# Side-chain replacements in a nanobody against a DUF7673 protein

The starting design was a 118-residue nanobody (VHH) modelled against a DUF7673 domain-containing protein from Hyphomicrobiales.

Target sequence: MSAALFPSGVEAYGALARLLDVAITDTGQGRRCANFVLAWWNAGQNGGFDLSDLWNVDDRLTSDMTTVFAYVARTPGGTYPVDYRDEIERVIALHRPAAEAA

Starting nanobody: QVQLVESGGGLVQAGGSLRLSCVVSGSVSRVVAMGWYRQAPGKQRELVAAILPRDALEYVDSVKGRFTISKDNAKKTVYLQMNSLKPEDTADYFCNLQQMNGRFQSVWGQGTQVTVSS

This is the structural model for those sequences.
Amino acid sequence: MSAALFPSGVEAYGALARLLDVAITDTGQGRRCANFVLAWWNAGQNGGFDLSDLWNVDDRLTSDMTTVFAYVARTPGGTYPVDYRDEIERVIALHRPAAEAA
Amino acid sequence: QVQLVESGGGLVQAGGSLRLSCVVSGSVSRVVAMGWYRQAPGKQRELVAAILPRDALEYVDSVKGRFTISKDNAKKTVYLQMNSLKPEDTADYFCNLQQMNGRFQSVWGQGTQVTVSS
């Protein structure tokens, strides 16, 4: 599956869900998927996304990141993944323990 | 656990109409998308129409103005009303449900064939 130039909301919701499924794992790829999602969610609290992380995840995850990125870039007025808040809070708890404790 | 059963397909003349139904059964969790996809022989499955959170609707450009997606939450059913059908609409039509229950789950129905003759 390749990233769409103009991904639909359905494609983006699915791509984000697959990224979150990996992000909730305590693995290197999990941390890199978390870095991507949390930079979108709140980079000020959770840090940004280092593009070199794209070299260290499976191609399917790179494709999903590209889909989400294109969707966010092309959504007028911007958007945040509020429908996945519960999942994102679990990701923060796993990969940002100091931020959660604060 | 969650099952989707499509119905309503068949053979119809160009310009005609069909209404597809997708009945959802089993333990449904937090639904983040429901939609209809189609696949013609030798082609990739493509999105036709979807209902997203807060009832946002999406349609592929080729069906806008002709197809309408809707839902009936009491009947756990999603519909696709297809009007002004064209031979290019011929495909297997699949219902899809995306939900979160601790983890992401994408569930597909078996499909229902729509054949539009010229």

Residues are numbered sequentially along each chain, rather than by an antibody scheme. All structures and binding changes here are computational predictions, not experimental observations.

The nanobody sat across target helices and their neighbouring loops. Its Leu47, Ala50 and Leu52 gathered around target Val10, while its Glu58 hydrogen-bonded to the backbone there. Binder Arg30 and Arg54 formed salt bridges with target Glu87 and Asp83, respectively. From CDR3, Met100 lay against target Tyr84 and Glu87, and Phe104 covered a helical patch around target Ala17.

## 1. A33G

The CDR1 replacement A33G was predicted to boost binding. Neither alanine nor glycine made a lasting contact with the target, so the contacts do not explain the gain. This mutant became the current lead.

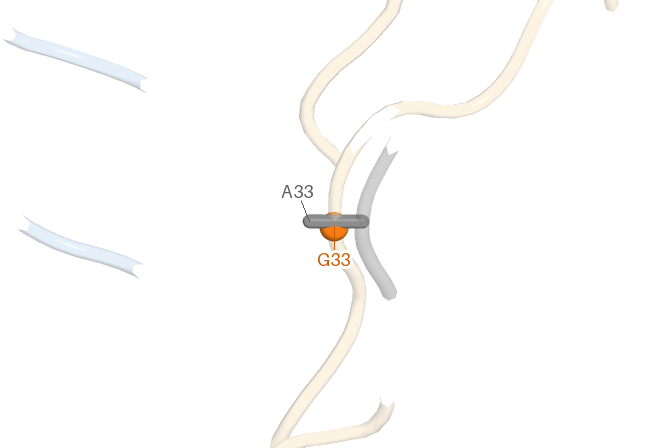
A33G, with no target residue near enough to draw; close-ups show old side chains in gray, new ones in orange and target residues in blue. Each close-up shows one of several predicted models, with close polar atoms joined by dashes; some don't hold up in repeat predictions, and the text doesn't count them.

## 2. M100L

With M100L in CDR3, predicted affinity fell. Methionine had touched target Tyr84 and Glu87, whereas leucine reached only Tyr84. The longer, unbranched side chain probably spanned this surface better, and it was retained.

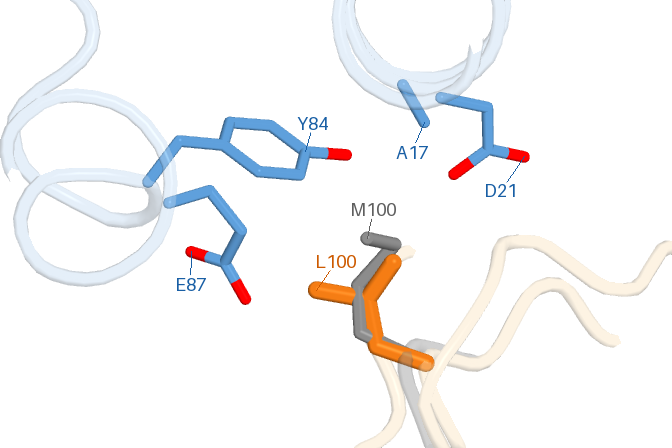
M100L beside target Ala17, Asp21, Tyr84 and Glu87.

## 3. R54N and E58Q

Combining R54N and E58Q in CDR2 made the modelled interaction much weaker. Arginine had paired with target Asp83, and glutamate had hydrogen-bonded to the backbone of target Gly9 and Val10. The mutant could not be placed reliably on the target. Losing either charge might have been responsible.

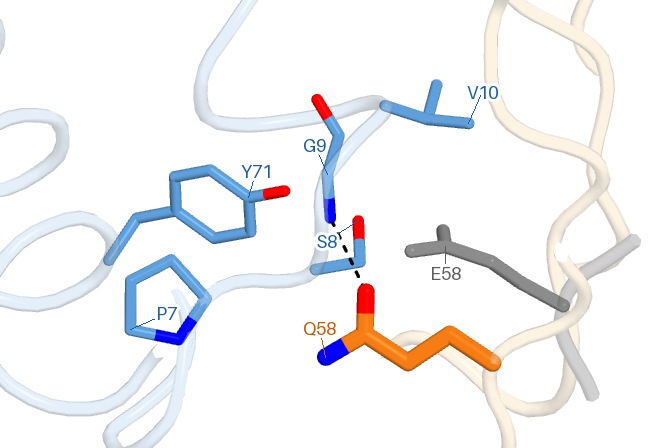
E58Q near target Ser8, Gly9 and Val10.

## 4. P53W

P53W in CDR2 was predicted to be strongly deleterious. Proline had nestled against target Tyr13 and Asp83, and no dependable binding arrangement emerged with tryptophan. The large indole may not have fitted, and the loop also lost proline's backbone constraint.

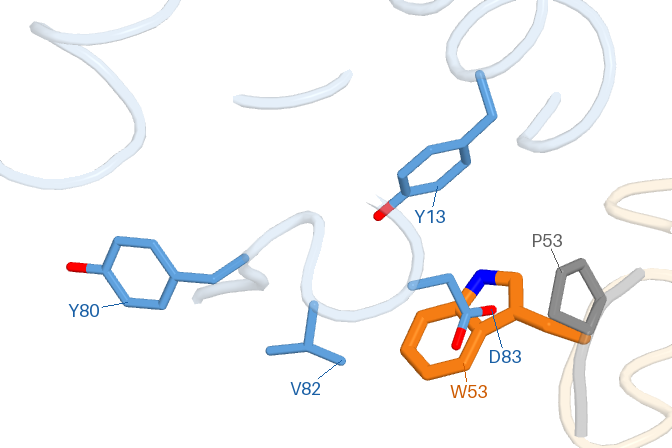
P53W with target Tyr13, Val82 and Asp83.

## 5. F104L

Predicted affinity fell sharply with F104L in CDR3. Phenylalanine had covered target Gly14, Ala17 and Arg18, while its backbone hydrogen-bonded to target Asp21. The leucine mutant's position was uncertain. Glycine and alanine leave a shallow surface on a helix, which may suit a flat ring better than a branched chain.

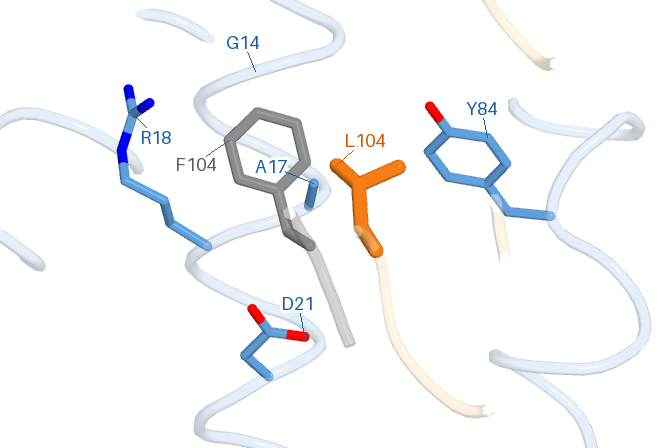
F104L facing target Gly14, Ala17, Arg18 and Asp21.

## 6. R54K

R54K was predicted to diminish binding greatly. Lysine preserved the salt bridge from CDR2 to target Asp83, so the contacts offer no clear cause. Arginine's broad guanidinium group may have supplied a geometry that charge alone could not replace.

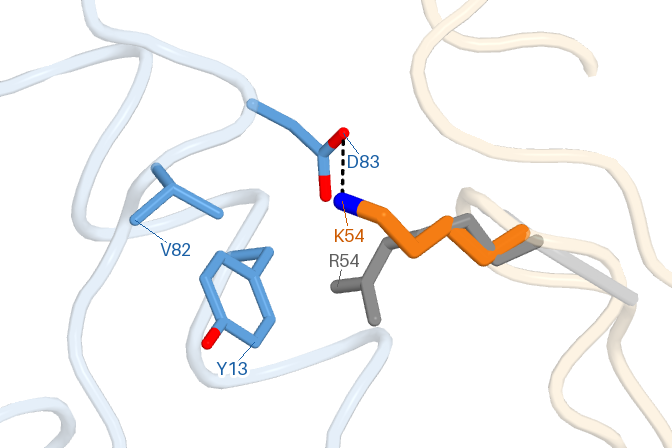
R54K alongside target Tyr13, Val82 and Asp83.

## 7. V32S

The modelled interaction became far weaker with V32S in CDR1. Valine had rested against target Tyr84; serine hydrogen-bonded to it and touched target Tyr13. Binder Arg30 gained a salt bridge to target Asp86, while binder Leu52 lost the contact with Tyr13 that it made in the current lead. The new polar bonds apparently did not compensate for lost nonpolar packing.

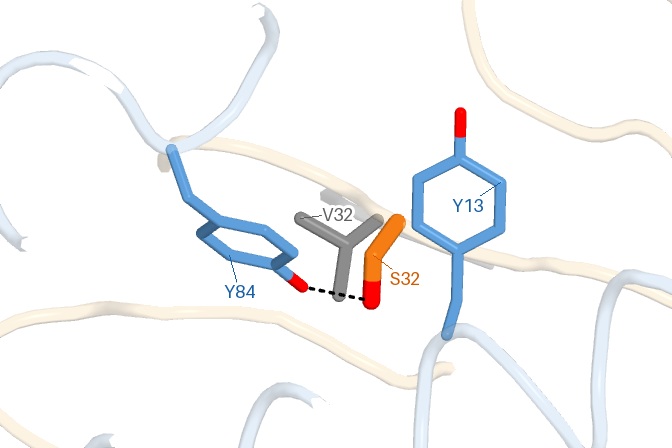
V32S with target Tyr13 and Tyr84.

## 8. A50V and R54K

Together, A50V and R54K in CDR2 were predicted to be highly deleterious. Alanine had touched target Val10 and arginine had paired with target Asp83, but the mutant gave no trustworthy complex. Since R54K alone had been very costly, the effect of valine remained unknown.

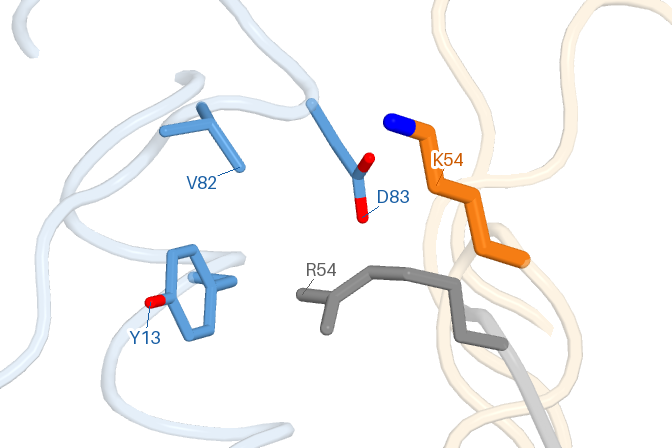
R54K from the double mutant, near target Tyr13, Val82 and Asp83.

## 9. L52T

L52T in CDR2 caused a steep fall in predicted affinity. Leucine had contacted target Gly9, Val10 and Tyr13, and threonine held none of them steadily. Binder Pro53 also lost Tyr13, although binder Arg54 gained packing against target Asp83. Threonine was probably too short and polar for this patch.

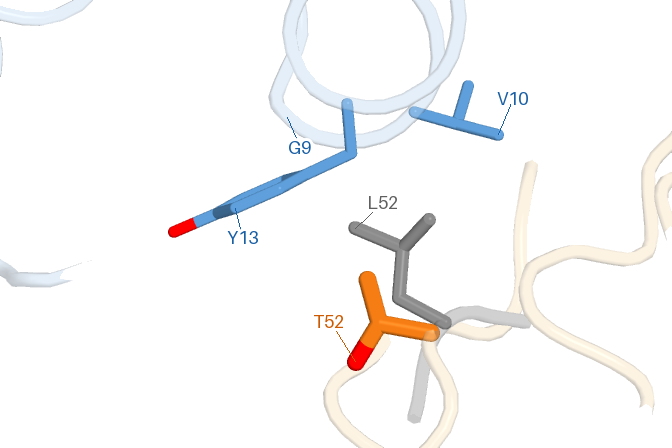
L52T beside target Gly9, Val10 and Tyr13.

## 10. R54Y

R54Y greatly weakened the modelled interaction. Tyrosine could not reproduce arginine's salt bridge to target Asp83, and the nanobody's placement became unreliable. Together with the lysine result, this suggested that both charge and shape mattered here.

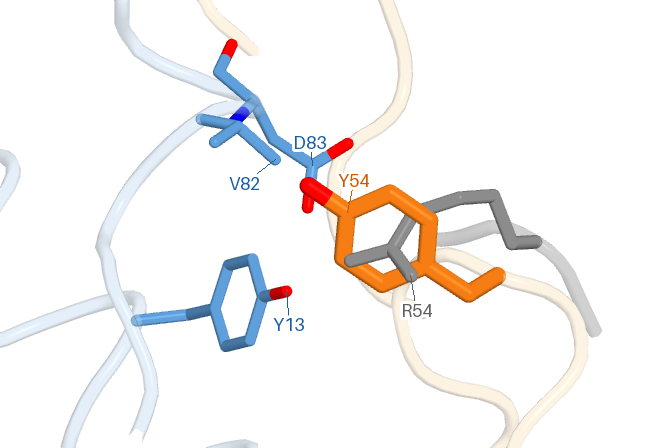
R54Y laid onto the earlier design's pose, with target Tyr13, Val82 and Asp83.

## 11. R54Y and F104Y

Pairing R54Y with F104Y was predicted to diminish binding severely. The original residues had engaged target Asp83 and the helix around target Ala17, respectively; the new contacts could not be assigned with confidence. R54Y alone could account for the loss, so this mutant said little about binder position 104.

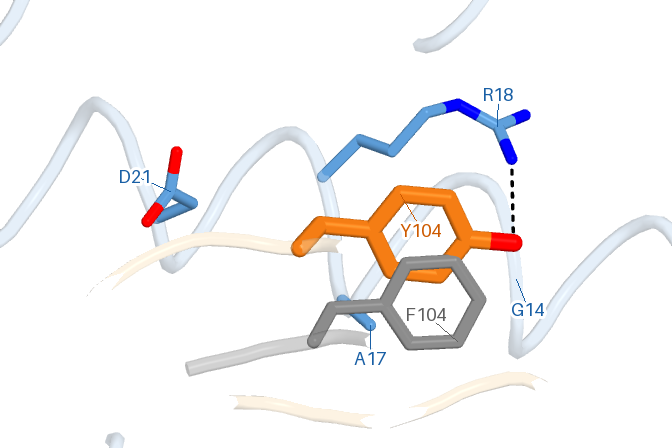
F104Y from the double mutant, with target Gly14, Ala17, Arg18 and Asp21.

## 12. L52F

With L52F, predicted affinity dropped far below that of the current lead. Leucine's fit against target Gly9, Val10 and Tyr13 gave way to an ill-defined complex. Both a smaller and a larger residue had now fared poorly, suggesting a site closely matched to leucine.

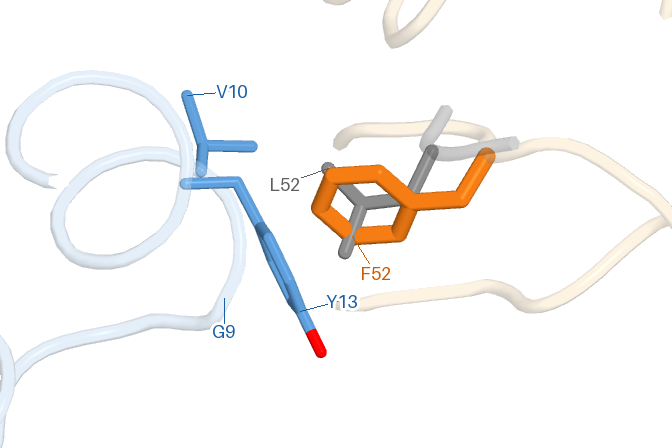
L52F near target Gly9, Val10 and Tyr13.

## 13. R30Y

R30Y in CDR1 was predicted to be deleterious. Tyrosine kept the hydrogen bond to the backbone of target Asp83 and added packing and hydrogen bonding to that residue, but lost the salt bridge to target Glu87. A positive charge seemed more valuable at this acidic patch. The current lead still carried only A33G.

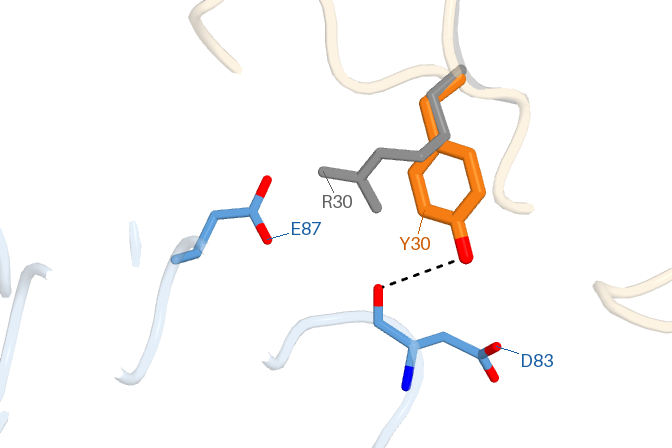
R30Y with target Asp83 and Glu87.

## 14. P53V and R54Y

The adjacent replacements P53V and R54Y left the modelled interaction much weaker. They removed the proline ring that met target Tyr13 and Asp83 and the charge that paired with Asp83, and no convincing complex resulted. Valine's contribution could not be separated from the penalty already seen for R54Y.

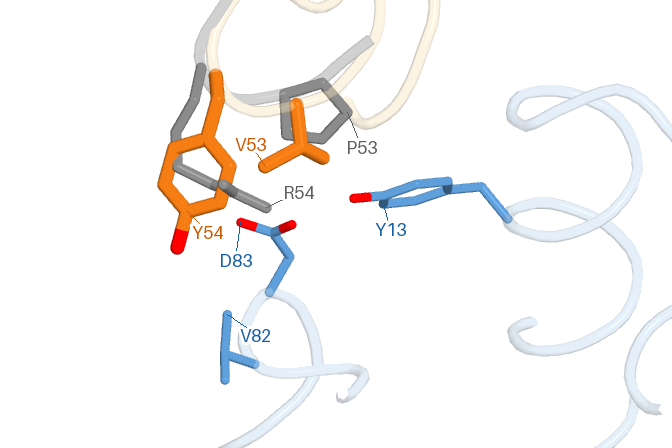
P53V and R54Y laid onto the earlier design's pose, near target Tyr13, Val82 and Asp83.

## 15. R30K and R103N

Predicted affinity rose with R30K in CDR1 and R103N in CDR3. Lysine preserved both the hydrogen bond to the backbone of target Asp83 and the salt bridge to target Glu87. Binder residue 103 only grazed target Asp21, before and after. These unchanged contacts do not explain the gain, and neither replacement can be credited alone. Both joined A33G in the current lead.

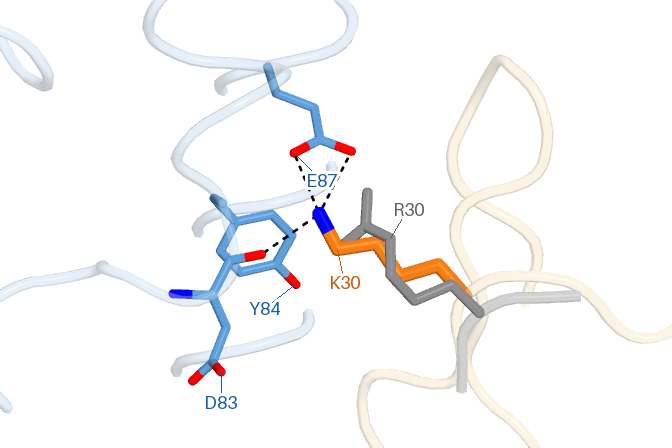
R30K beside target Asp83, Tyr84 and Glu87.

## 16. P53F

P53F was predicted to diminish binding. Phenylalanine kept contact with target Asp83 but exchanged target Tyr13 for Tyr84. Binder Val32 gained Tyr13, while binder Leu52 lost it, binder Met100 lost Tyr84, and binder Gln98 lost a hydrogen bond to the backbone of target Val10. The larger ring seemed to disturb the surrounding fit, and proline stayed.

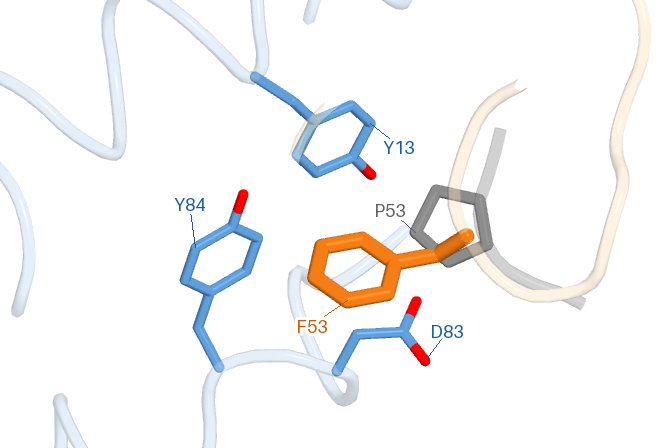
P53F among target Tyr13, Asp83 and Tyr84.

## 17. N103G and F104V

The CDR3 pair N103G and F104V was predicted to be strongly deleterious. Glycine, like asparagine, merely brushed target Asp21. Valine still touched target Ala17 and Arg18, but lost target Gly14 and the backbone hydrogen bond to Asp21. Contacts also shifted at binder Lys30, Val32, Gln98 and Met100. Loss of the ring was a plausible cause, given F104L, although glycine may also have loosened the loop.

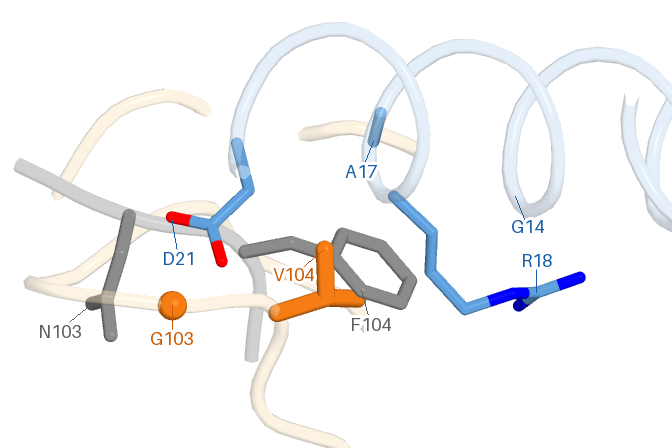
N103G and F104V with target Gly14, Ala17, Arg18 and Asp21.

## 18. V32E and L52V

V32E with L52V sent predicted affinity sharply down. Binder Val32 had contacted target Tyr84, and binder Leu52 had spanned target Gly9, Val10 and Tyr13. How the mutant would sit was unclear. A carboxylate near an acidic target surface, a shorter side chain at binder position 52, or both could have been responsible.

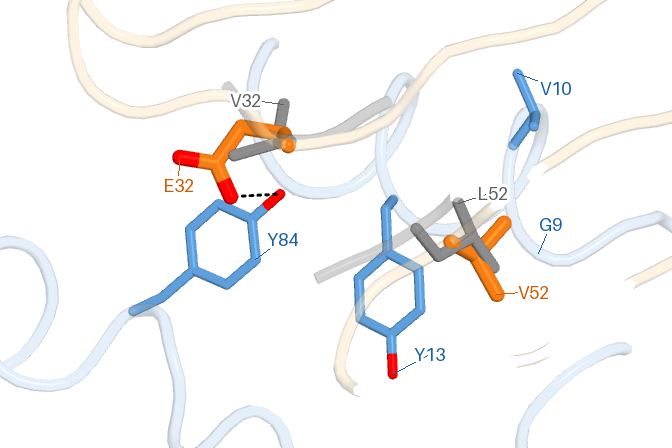
V32E and L52V near target Gly9, Val10, Tyr13 and Tyr84.

## 19. F104Y

Made alone in the current lead, F104Y was predicted to be beneficial. Tyrosine preserved the contacts with target Gly14, Ala17 and Arg18 and the backbone hydrogen bond to target Asp21, while adding a hydrogen bond to Arg18. Binder Lys30 gained packing against target Tyr84 and Glu87. Target Tyr13 now met binder Val32 instead of Leu52 and Pro53, and binder Gln98 lost its bond to target Val10.

Keeping the ring while adding a hydroxyl probably explained the gain, which R54Y may have masked in mutant 11. The replacement was kept.

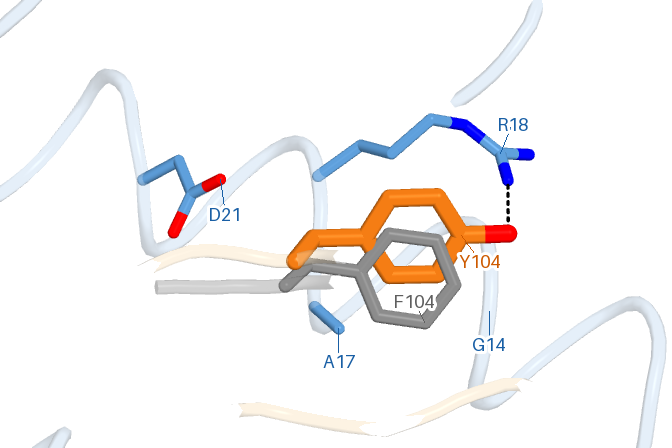
F104Y facing target Gly14, Ala17, Arg18 and Asp21.

## The final design

The best design carried R30K, A33G, R103N and F104Y. It was predicted to bind far more strongly than the starting nanobody, with a confidently modelled interface.

Final sequence: QVQLVESGGGLVQAGGSLRLSCVVSGSVSKVVGMGWYRQAPGKQRELVAAILPRDALEYVDSVKGRFTISKDNAKKTVYLQMNSLKPEDTADYFCNLQQMNGNYQSVWGQGTQVTVSS

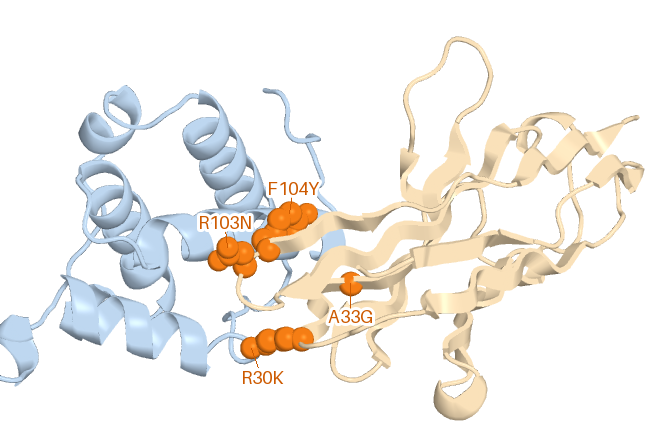
The final complex, with the target in pale blue, the binder in pale orange and side chains that differ from the start as orange spheres.

## What the target wants from a binder

The predictions favored positive side chains opposite target Asp83 and Glu87. Binder position 54 preferred arginine even to lysine, whereas position 30 accommodated either. Over the target helix at Gly14, Ala17 and Arg18, they favored an aromatic ring at binder position 104, with tyrosine the best of those tried.

Around target Val10, Tyr13 and Tyr84, the preferred binder residues were nonpolar and closely fitted: Val32, Leu52, Pro53 and Met100. Binder Leu47, Ala50 and Glu58 completed the contacts around Val10, though none was tested alone. Binder positions 33 and 103, which had little target contact, allowed change.

The models argue against losing the positive charges, adding bulky rings at binder positions 52 or 53, placing polar residues at 32 or 52, and using aliphatic residues at 104. An extra hydrogen bond appeared useful only when the replacement also preserved the packing or charge already supplied at that position.